Design review: a helical minibinder against ribosomal protein uL23

The target is the large ribosomal subunit protein uL23 from Candidatus Roizmanbacteria, possibly a single domain of it. The binder is an 88-residue minibinder. Nothing described here has been made or assayed: the structures are computed, and every effect on binding is a prediction.

Target sequence, uL23: MTNIILKSPVVTEKATALAQKNVYAFIVSLLATKDQIRNAVESYYGVKVGSIRITIRKGKVQRVGKRMVPKLVANKKIAYITVTKGSISLFPKA
Starting design, the first template: GGGYYPGDVPVDEIVKHLKSYKARFAFYMIMYVIKNIKKVSEMRRWIRNILKNLSKEDLDKLEELLKKHFGDDPHIKLVLEEIRKAKQ

The two are predicted to dock like this:
């Protein structure tokens, strides 16, 4: 199994607003280091990364279907990536 | 509860058939977007941006796998429409 570093963009309005300031929020592998994240972003998007902040977002119990069966959502590692050269066009424009 | 939705399928088993890192990343991003974005117009915009950097070969393989594993899911039908547009 190939170890994927970047999993997905964070798709909230707040994350889209951060993109206007050249700060891009990605969900990344729980095992990913800052160096691995930097290399993946710079390689895939051709940008220069300045800094990376990491946050772990705890999983939550969510309701599934009409029967309200609880389901534990796994933890998420979120990387806030500041780009100093270039831009990432993945995030929709305002 | 075991309802039908993308999270019930072992994503790692499907991703093995995508050789390029770009296609694998696109697959994960698509699955996340369709699960987390409710407004169809926003969902389509994210999907279009995800697909921009994929080659025609990657788009063809992604379309094949999505049809095979998720073909009757209404959100996946929207993704397939965007893939066809990206190949034009």
């Amino acid at each position: 199994m190939t170890n994927i570093i970047l999993k997905s963009p964070v798709v909230t309005e707040k994350a889209t607003a951060l993109a206007q300031k050249n700060v891009y929020a990605f969900i990344v592998s729980l095992l990913a280091t800052k160096d691995q994240i930097r290399n993946a972003v710079e390689s895939y998007y051709g940008v220069k990364v300045g800094s990376i902040r990491i946050t772990i977002r705890k999983g939550k119990v969510q309701r599934v279907g009409k029967r309200m069966v609880p389901k534990l959502v796994a933890n998420k590692k979120i990387a806030y990536i500041t780009v100093t050269k270039g831009s990432i066009s993945l995030f929709p424009k305002a | 509860g075991g309802g039908y939705y993308p999270g019930d399928v072992p994503v790692d088993e499907i991703v093995k058939h995508l050789k390029s890192y770009k296609a694998r990343f696109a697959f994960y991003m698509i699955m996340y977007v369709i699960k987390n974005i409710k407004k169809v117009s926003e969902m389509r915009r994210w999907i279009r941006n995800i697909l921009k950097n994929l080659s025609k070969e990657d788009l063809d393989k992604l379309e094949e796998l999505l049809k095979k594993h998720f073909g009757d899911d209404p959100h996946i039908k929207l993704v397939l429409e965007e893939i066809r547009k990206a190949k034009q």

The starting design laid two helices on the target. From helix 2, Tyr21, Arg24 and Tyr28 rested on the target's Ile4, and Tyr21 and Lys22 on its Tyr44. Phe25 sat among Leu6, Lys7, Phe26, Tyr44 and Tyr45, Met29 against Pro9 and Leu90, and Tyr32 against Ser8, Val11 and Ile27. Ile37, in the following loop, also met Val11. From helix 3, Trp46 covered Pro9, Val11, Leu90, Phe91 and Pro92, while the side chain of Asn49 hydrogen-bonded to the backbone of Leu90.

The first mutant was Tyr28→Val/Tyr32→Phe/Asn53→Asp. Tyr28 lay on the target's Ile4, Tyr32 on Ser8, Val11 and Ile27, and Asn53, in a loop, only grazed Tyr44 and Tyr45. With these replacements, predicted binding came out weaker than for the template, which was kept. The model gave no reliable placement, so the new contacts are unknown. Two tyrosines lost polar hydroxyls and one of them its ring as well, which may have contributed, but the three effects cannot be separated.

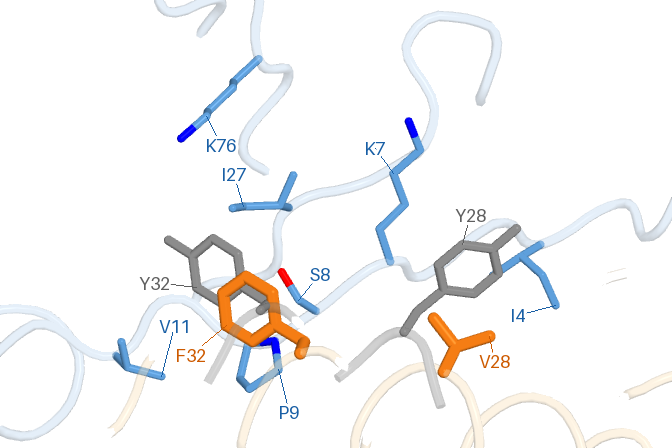
Binder replacements Tyr32→Phe and Tyr28→Val, old side chains gray and new ones orange, near the target's Ile4, Ser8, Val11 and Ile27 in blue. In every panel, a dashed line is a polar contact in that particular model; a bond that most other predictions lack is treated as absent in the text.

The next mutant was Arg45→Val, on helix 3, where the arginine just brushed the target's Pro92. Predicted affinity went up, and the mutant became the template. Val45 settled against Pro92, probably because a small apolar side chain suits proline better than a charged one.

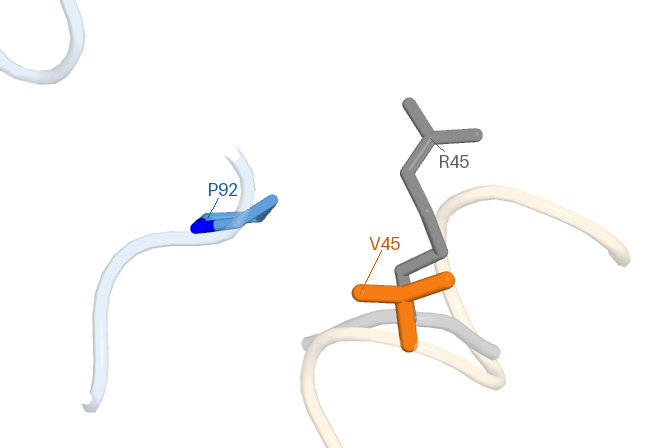
Binder replacement Arg45→Val beside the target's Pro92.

Met29→Arg followed, in the middle of helix 2, where the methionine lay against the target's Pro9 and Leu90. Incorporating it was predicted to reduce affinity sharply, so the template stood. No dependable pose came back. In the template's arrangement, a charged side chain was probably a poor substitute for an apolar one beside proline and leucine.

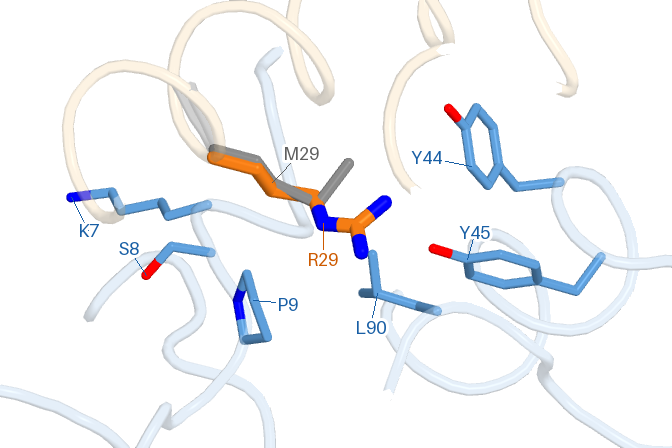
Binder replacement Met29→Arg, laid onto the earlier design's pose, near the target's Pro9 and Leu90.

Leu18→Tyr/Asn49→His/Leu54→Phe came next. Leu18, in a loop, had no lasting contact, and Leu54, in another, lightly met the target's Tyr44. Asn49, on helix 3, hydrogen-bonded through its side chain to the backbone of Ser89 and Leu90 and lay on Leu90. Against the target, the mutant was a predicted regression from the template, which stayed. Its pose was too uncertain to read. Histidine differs from asparagine in size and shape and may not have preserved those hydrogen bonds, though the other two replacements could share the blame.

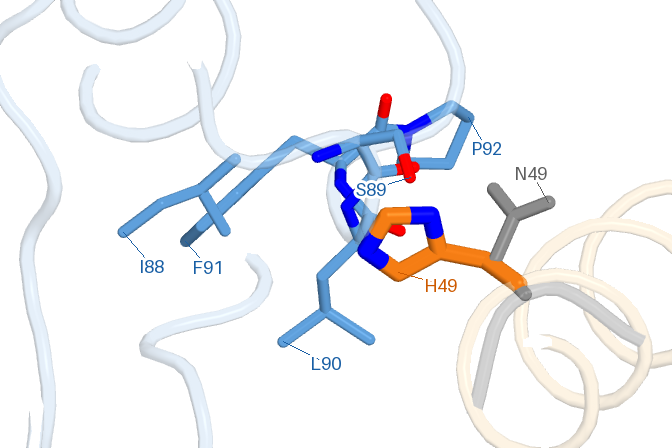
Binder replacement Asn49→His, laid onto the earlier design's pose, near the target's Ser89, Leu90 and Pro92.

Phe25→Arg was tried alone. This helix 2 phenylalanine sat among the target's Leu6, Lys7, Phe26, Tyr44 and Tyr45. Predicted binding deteriorated versus the template, which was retained. The interface could not be modelled with confidence. Arginine gives up the apolar aromatic ring that faced this largely aromatic cluster, and it adds a positive charge near Lys7, a likely reason for the loss in this pose.

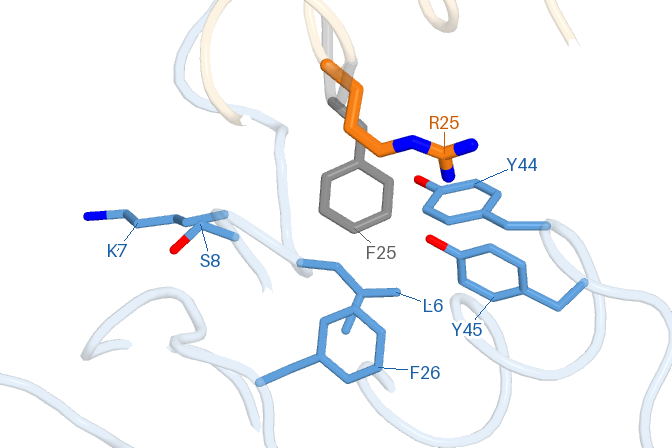
Binder replacement Phe25→Arg near the target's Leu6, Lys7, Phe26, Tyr44 and Tyr45.

Lys19→Asn changed a loop residue with no steady contact to the target. With this replacement, predicted binding came out about equal to the template's, and the replacement was not carried forward. Asn19 made no steady contact either, which fits a position outside the working interface.

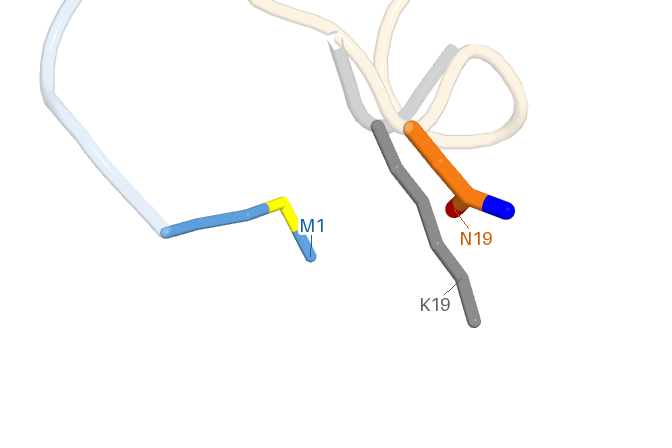
Binder replacement Lys19→Asn, with the target's Met1 nearby.

The next mutant, Tyr21→Ile/Arg24→Pro/Leu54→Ile, changed two helix 2 residues and one in a loop. Tyr21 touched the target's Ile4 and Tyr44, Arg24 touched Ile4, and Leu54 had slight contact with Tyr44. Predicted affinity went down by a large margin, and the template was unchanged. No pose was trustworthy. Proline commonly disrupts helices, so Arg24→Pro may have disturbed the whole contact face, although the mutant does not isolate it.

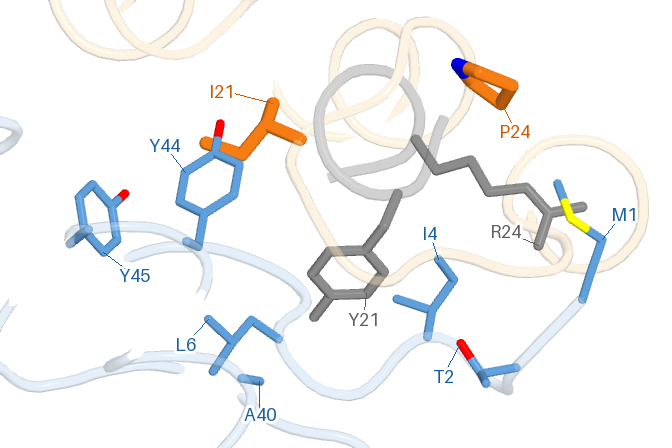
Binder replacements Tyr21→Ile and Arg24→Pro, laid onto the earlier design's pose, near the target's Ile4 and Tyr44.

Ser20→Glu/Met29→Leu/Asn36→His combined a loop residue without steady contact, the helix 2 methionine on the target's Pro9 and Leu90, and Asn36, near the end of helix 2, which skimmed Val11. Incorporating the three was predicted to reduce affinity greatly, and the template held. The contacts were left unresolved. Leucine is also apolar, so polarity at position 29 does not account for the result, and the cause remains open.

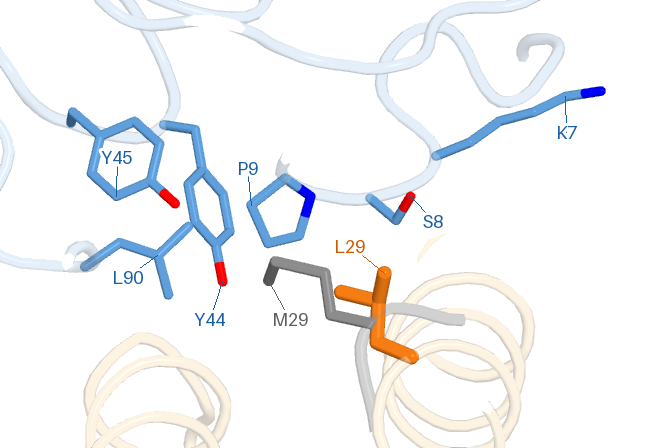
Binder replacement Met29→Leu, laid onto the earlier design's pose, near the target's Pro9 and Leu90.

Asn36→Gln/Glu42→Leu came next. Asn36 made slight contact with the target's Val11, and Glu42, on helix 3, had no steady partner. Against the target, the mutant was a predicted improvement on the template and replaced it. Gln36 now lay on Val11, and Leu42 on Pro92. Glutamine's extra length and leucine's apolar character plausibly helped, but the two were not tested apart.

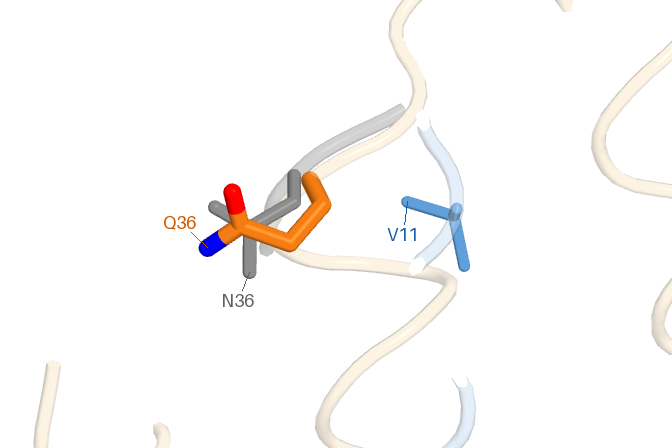
Binder replacement Asn36→Gln beside the target's Val11.

Phe25→Leu/Asn49→Lys returned to two contact positions. Phe25 still sat among the target's Leu6, Lys7, Phe26, Tyr44 and Tyr45, and Asn49 still hydrogen-bonded to the backbone of Ser89 and Leu90. Predicted binding deteriorated severely versus the template, which remained in place. The model could not fix the binder's position. Leucine keeps the apolar character but loses the aromatic ring, while lysine brings a charge in place of asparagine's amide; either could matter.

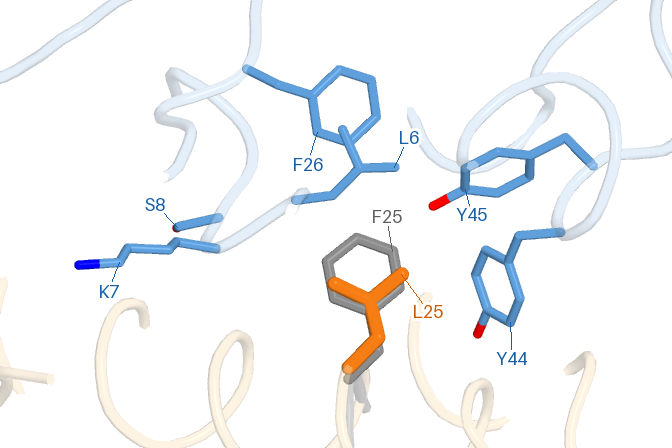
Binder replacement Phe25→Leu near the target's Leu6, Phe26, Tyr44 and Tyr45.

Tyr32→Val/Val33→Ala/Gln36→Asn altered the far half of helix 2. Tyr32 met the target's Ser8, Val11 and Ile27, Val33 touched Val11 lightly, and Gln36 lay on Val11. With these replacements, predicted binding came out far weaker than for the template, which was kept. No firm contacts emerged. All three side chains became smaller, so lost coverage around Val11 is a reasonable inference for the set.

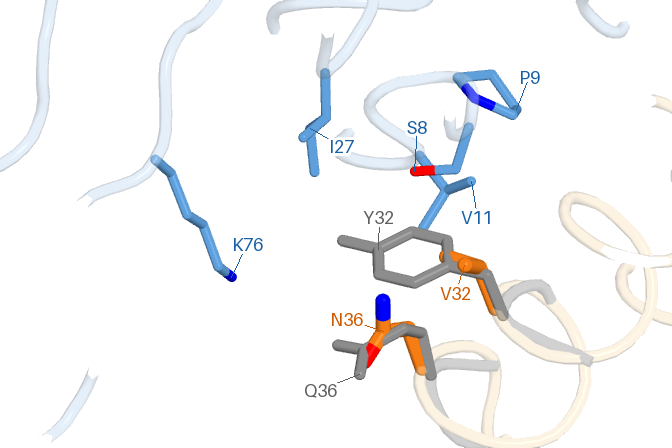
Binder replacements Tyr32→Val and Gln36→Asn, laid onto the earlier design's pose, near the target's Ser8, Val11 and Ile27.

Gln36→Trp/Leu42→Phe/Ile50→Lys was next. Gln36 lay on the target's Val11, while on helix 3 Leu42 met Pro92 and Ile50 met Leu90. Predicted affinity fell steeply, leaving the template as it was. Again the pose was unresolved. Lysine put a charge where an apolar side chain had met leucine, and the other two replacements added bulk, but their shares are unknown.

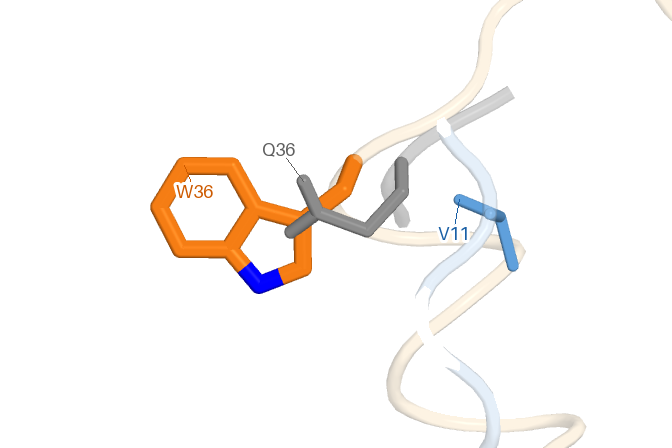
Binder replacement Gln36→Trp, laid onto the earlier design's pose, near the target's Val11.

Lys22→Ser/Tyr32→Glu/Ser41→Ile followed. Lys22 touched the target's Tyr44, Tyr32 covered Ser8, Val11 and Ile27, and Ser41, at the start of helix 3, had no steady contact. Incorporating them was predicted to cut affinity heavily, so the template did not change. The new interface could not be determined. Replacing an aromatic ring with a negative charge near valine and isoleucine is a likely contributor.

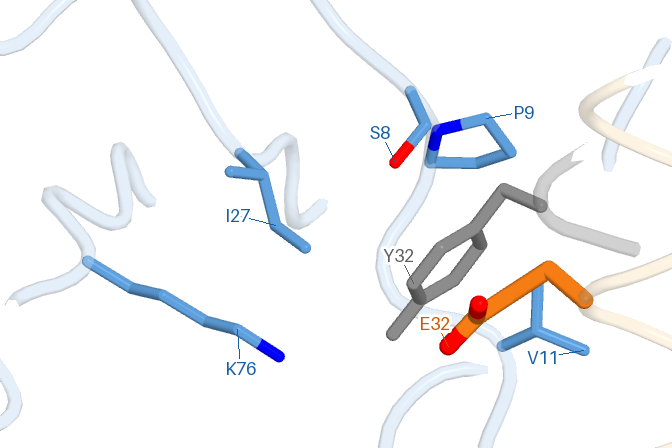
Binder replacement Tyr32→Glu near the target's Ser8, Val11 and Ile27.

Tyr21→Val/Phe25→Arg/Met29→Arg changed three helix 2 residues together. Tyr21 lay on the target's Ile4 and Tyr44, Phe25 among Leu6, Lys7, Phe26, Tyr44 and Tyr45, and Met29 on Pro9 and Leu90. Against the target, this was a predicted improvement on the template, and it was carried forward. The binder shifted. Val21 and Arg25 had no steady contact, whereas Arg29 lay along Leu90. Tyr32 gained hydrogen bonds to Ser8 and the backbone of Pro9, plus packing on Pro9, but left Ile27; Lys22 lost Tyr44 and Tyr28 lost Ile4. The new Tyr32 contacts may have offset those losses. Each arginine had lowered predicted affinity when tried alone in the earlier pose, so the gain belongs to the set.

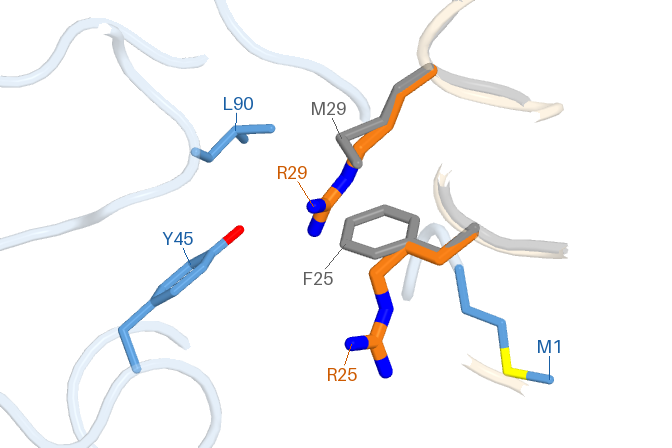
Binder replacements Phe25→Arg and Met29→Arg, with the old binder laid onto the new pose, near the target's Met1, Tyr45 and Leu90.

Leu42→Ile was a single replacement on helix 3. In the shifted pose, Leu42 lay against the target's Thr12, Glu13 and Thr16. Predicted binding deteriorated markedly versus the template, which stayed. Ile42 kept Glu13 and Thr16 but not Thr12, and Gln36 gained Val11. Tyr32 lost its hydrogen bond to Ser8 and its packing on Ser8 and Pro9. Isoleucine is as apolar as leucine but shaped differently; that may have upset the fit, though the contacts do not fully explain so large a drop.

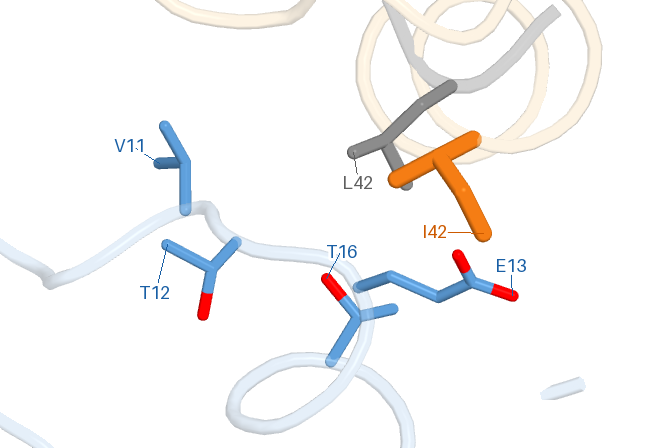
Binder replacement Leu42→Ile near the target's Val11, Thr12, Glu13 and Thr16.

Trp46→Tyr/Asn49→Tyr addressed two helix 3 residues. Trp46 covered the target's Pro9, Val11, Phe91 and Pro92 and hydrogen-bonded to Thr16. Asn49 hydrogen-bonded to the backbone of Ser89 and Leu90 and lay on Pro92. With both replaced, predicted binding came out far weaker than for the template, which was retained. No pose could be relied on. Tyrosine offers less aromatic surface than tryptophan and is bulkier than asparagine, so both sites may have suffered.

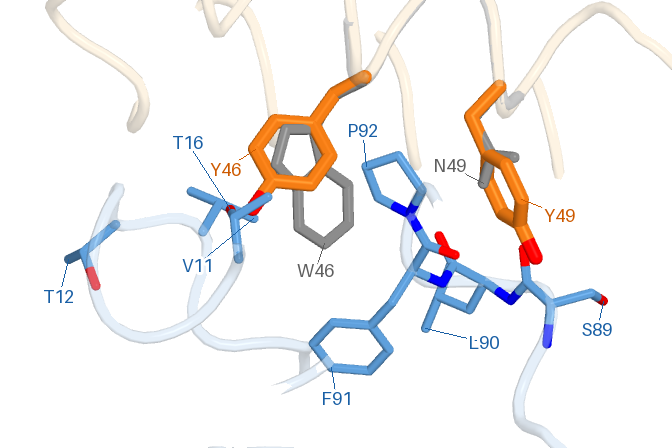
Binder replacements Trp46→Tyr and Asn49→Tyr, laid onto the earlier design's pose, near the target's Val11, Thr16, Ser89, Leu90, Phe91 and Pro92.

Gly2→Met/Tyr28→Gln/Ile50→Leu touched the N-terminal loop, helix 2 and helix 3. None of the three original residues had a steady contact with the target in the shifted pose. Predicted affinity went up, and the mutant became the template. Met2 and Gln28 still had no steady contact, Leu50 only skimmed Leu90, and Leu42 let go of Thr12. These contacts do not explain the gain, and no one replacement can claim it.

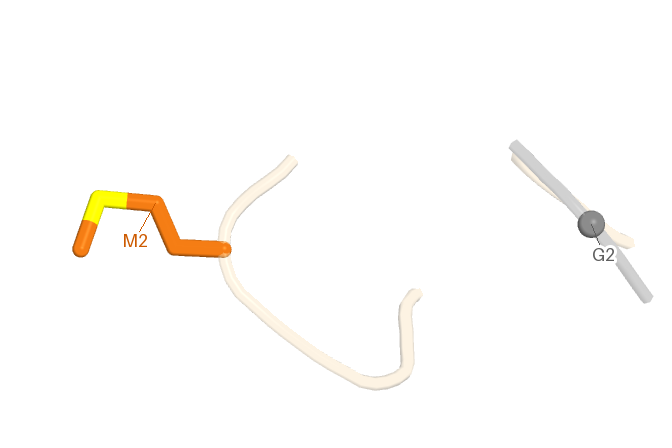
Binder replacement Gly2→Met, with the old binder laid onto the new pose and no target residue close enough to be drawn.

Arg25→Val/Leu42→Arg was the next mutant. Arg25, on helix 2, now lay on the target's Met1, and Leu42, on helix 3, on Glu13 and Thr16. Incorporating the pair was predicted to reduce affinity drastically, and the template stood. The pose was not dependable. Valine is shorter than arginine and may not reach Met1. Arg42 could in principle attract the oppositely charged Glu13, yet any such benefit did not rescue the pair.

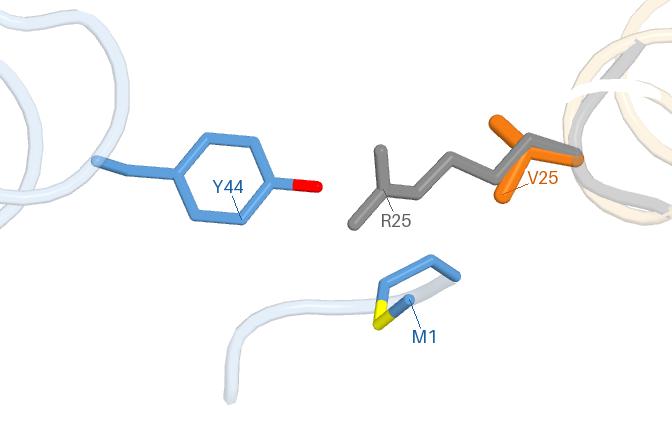
Binder replacement Arg25→Val, laid onto the earlier design's pose, near the target's Met1 and Tyr44.

That was the last mutant. The best design overall was the Gly2→Met/Tyr28→Gln/Ile50→Leu mutant, which also carried Arg45→Val, Asn36→Gln/Glu42→Leu and Tyr21→Val/Phe25→Arg/Met29→Arg. It was predicted to bind far more strongly than the starting design.

Final design: GMGYYPGDVPVDEIVKHLKSVKARRAFQRIMYVIKQIKKVSLMRVWIRNLLKNLSKEDLDKLEELLKKHFGDDPHIKLVLEEIRKAKQ

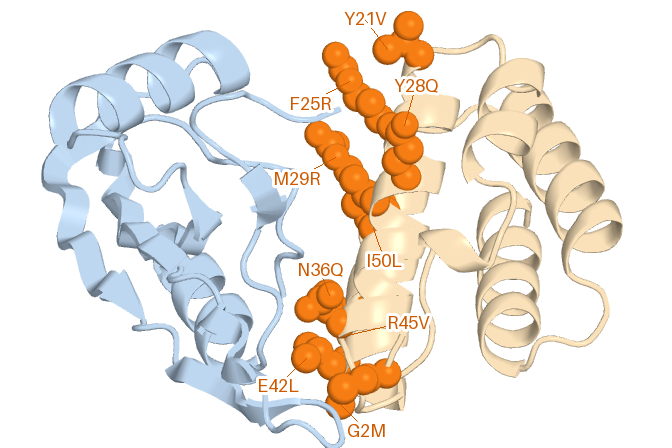
The whole final complex, target pale blue and binder pale orange, with side chains that differ from the start shown as orange spheres.

The predictions favor a binder that grips the target's Ser8 to Thr16 stretch and its Ser89 to Pro92 loop. On helix 2, they favor Tyr32, an aromatic residue that can also hydrogen-bond to Ser8 and the Pro9 backbone; phenylalanine, valine and glutamate all fared worse there, though always alongside other replacements. Gln36 and Ile37 cover Val11, and Lys39 forms a salt bridge with Glu13. On helix 3, an apolar Val45 suits Pro92, the clearest single gain. Leu42 appears sensitive to shape, since isoleucine alone was costly. Trp46 supplies broad aromatic cover and a hydrogen bond to Thr16, while Asn49 is favored for its bonds to the Ser89 and Leu90 backbone; histidine, lysine and tyrosine at position 49 all accompanied losses, but never alone.

Arginines at 25 and 29 are favored only in the shifted pose, where they lie on Met1 and Leu90; each was unfavorable by itself in the earlier one. The predictions advise against proline within helix 2, a negative charge at position 32 and a lysine at position 50, with the caution that each was seen only in combination. Replacements at the main contact positions are best tested singly, and judged again whenever the pose moves.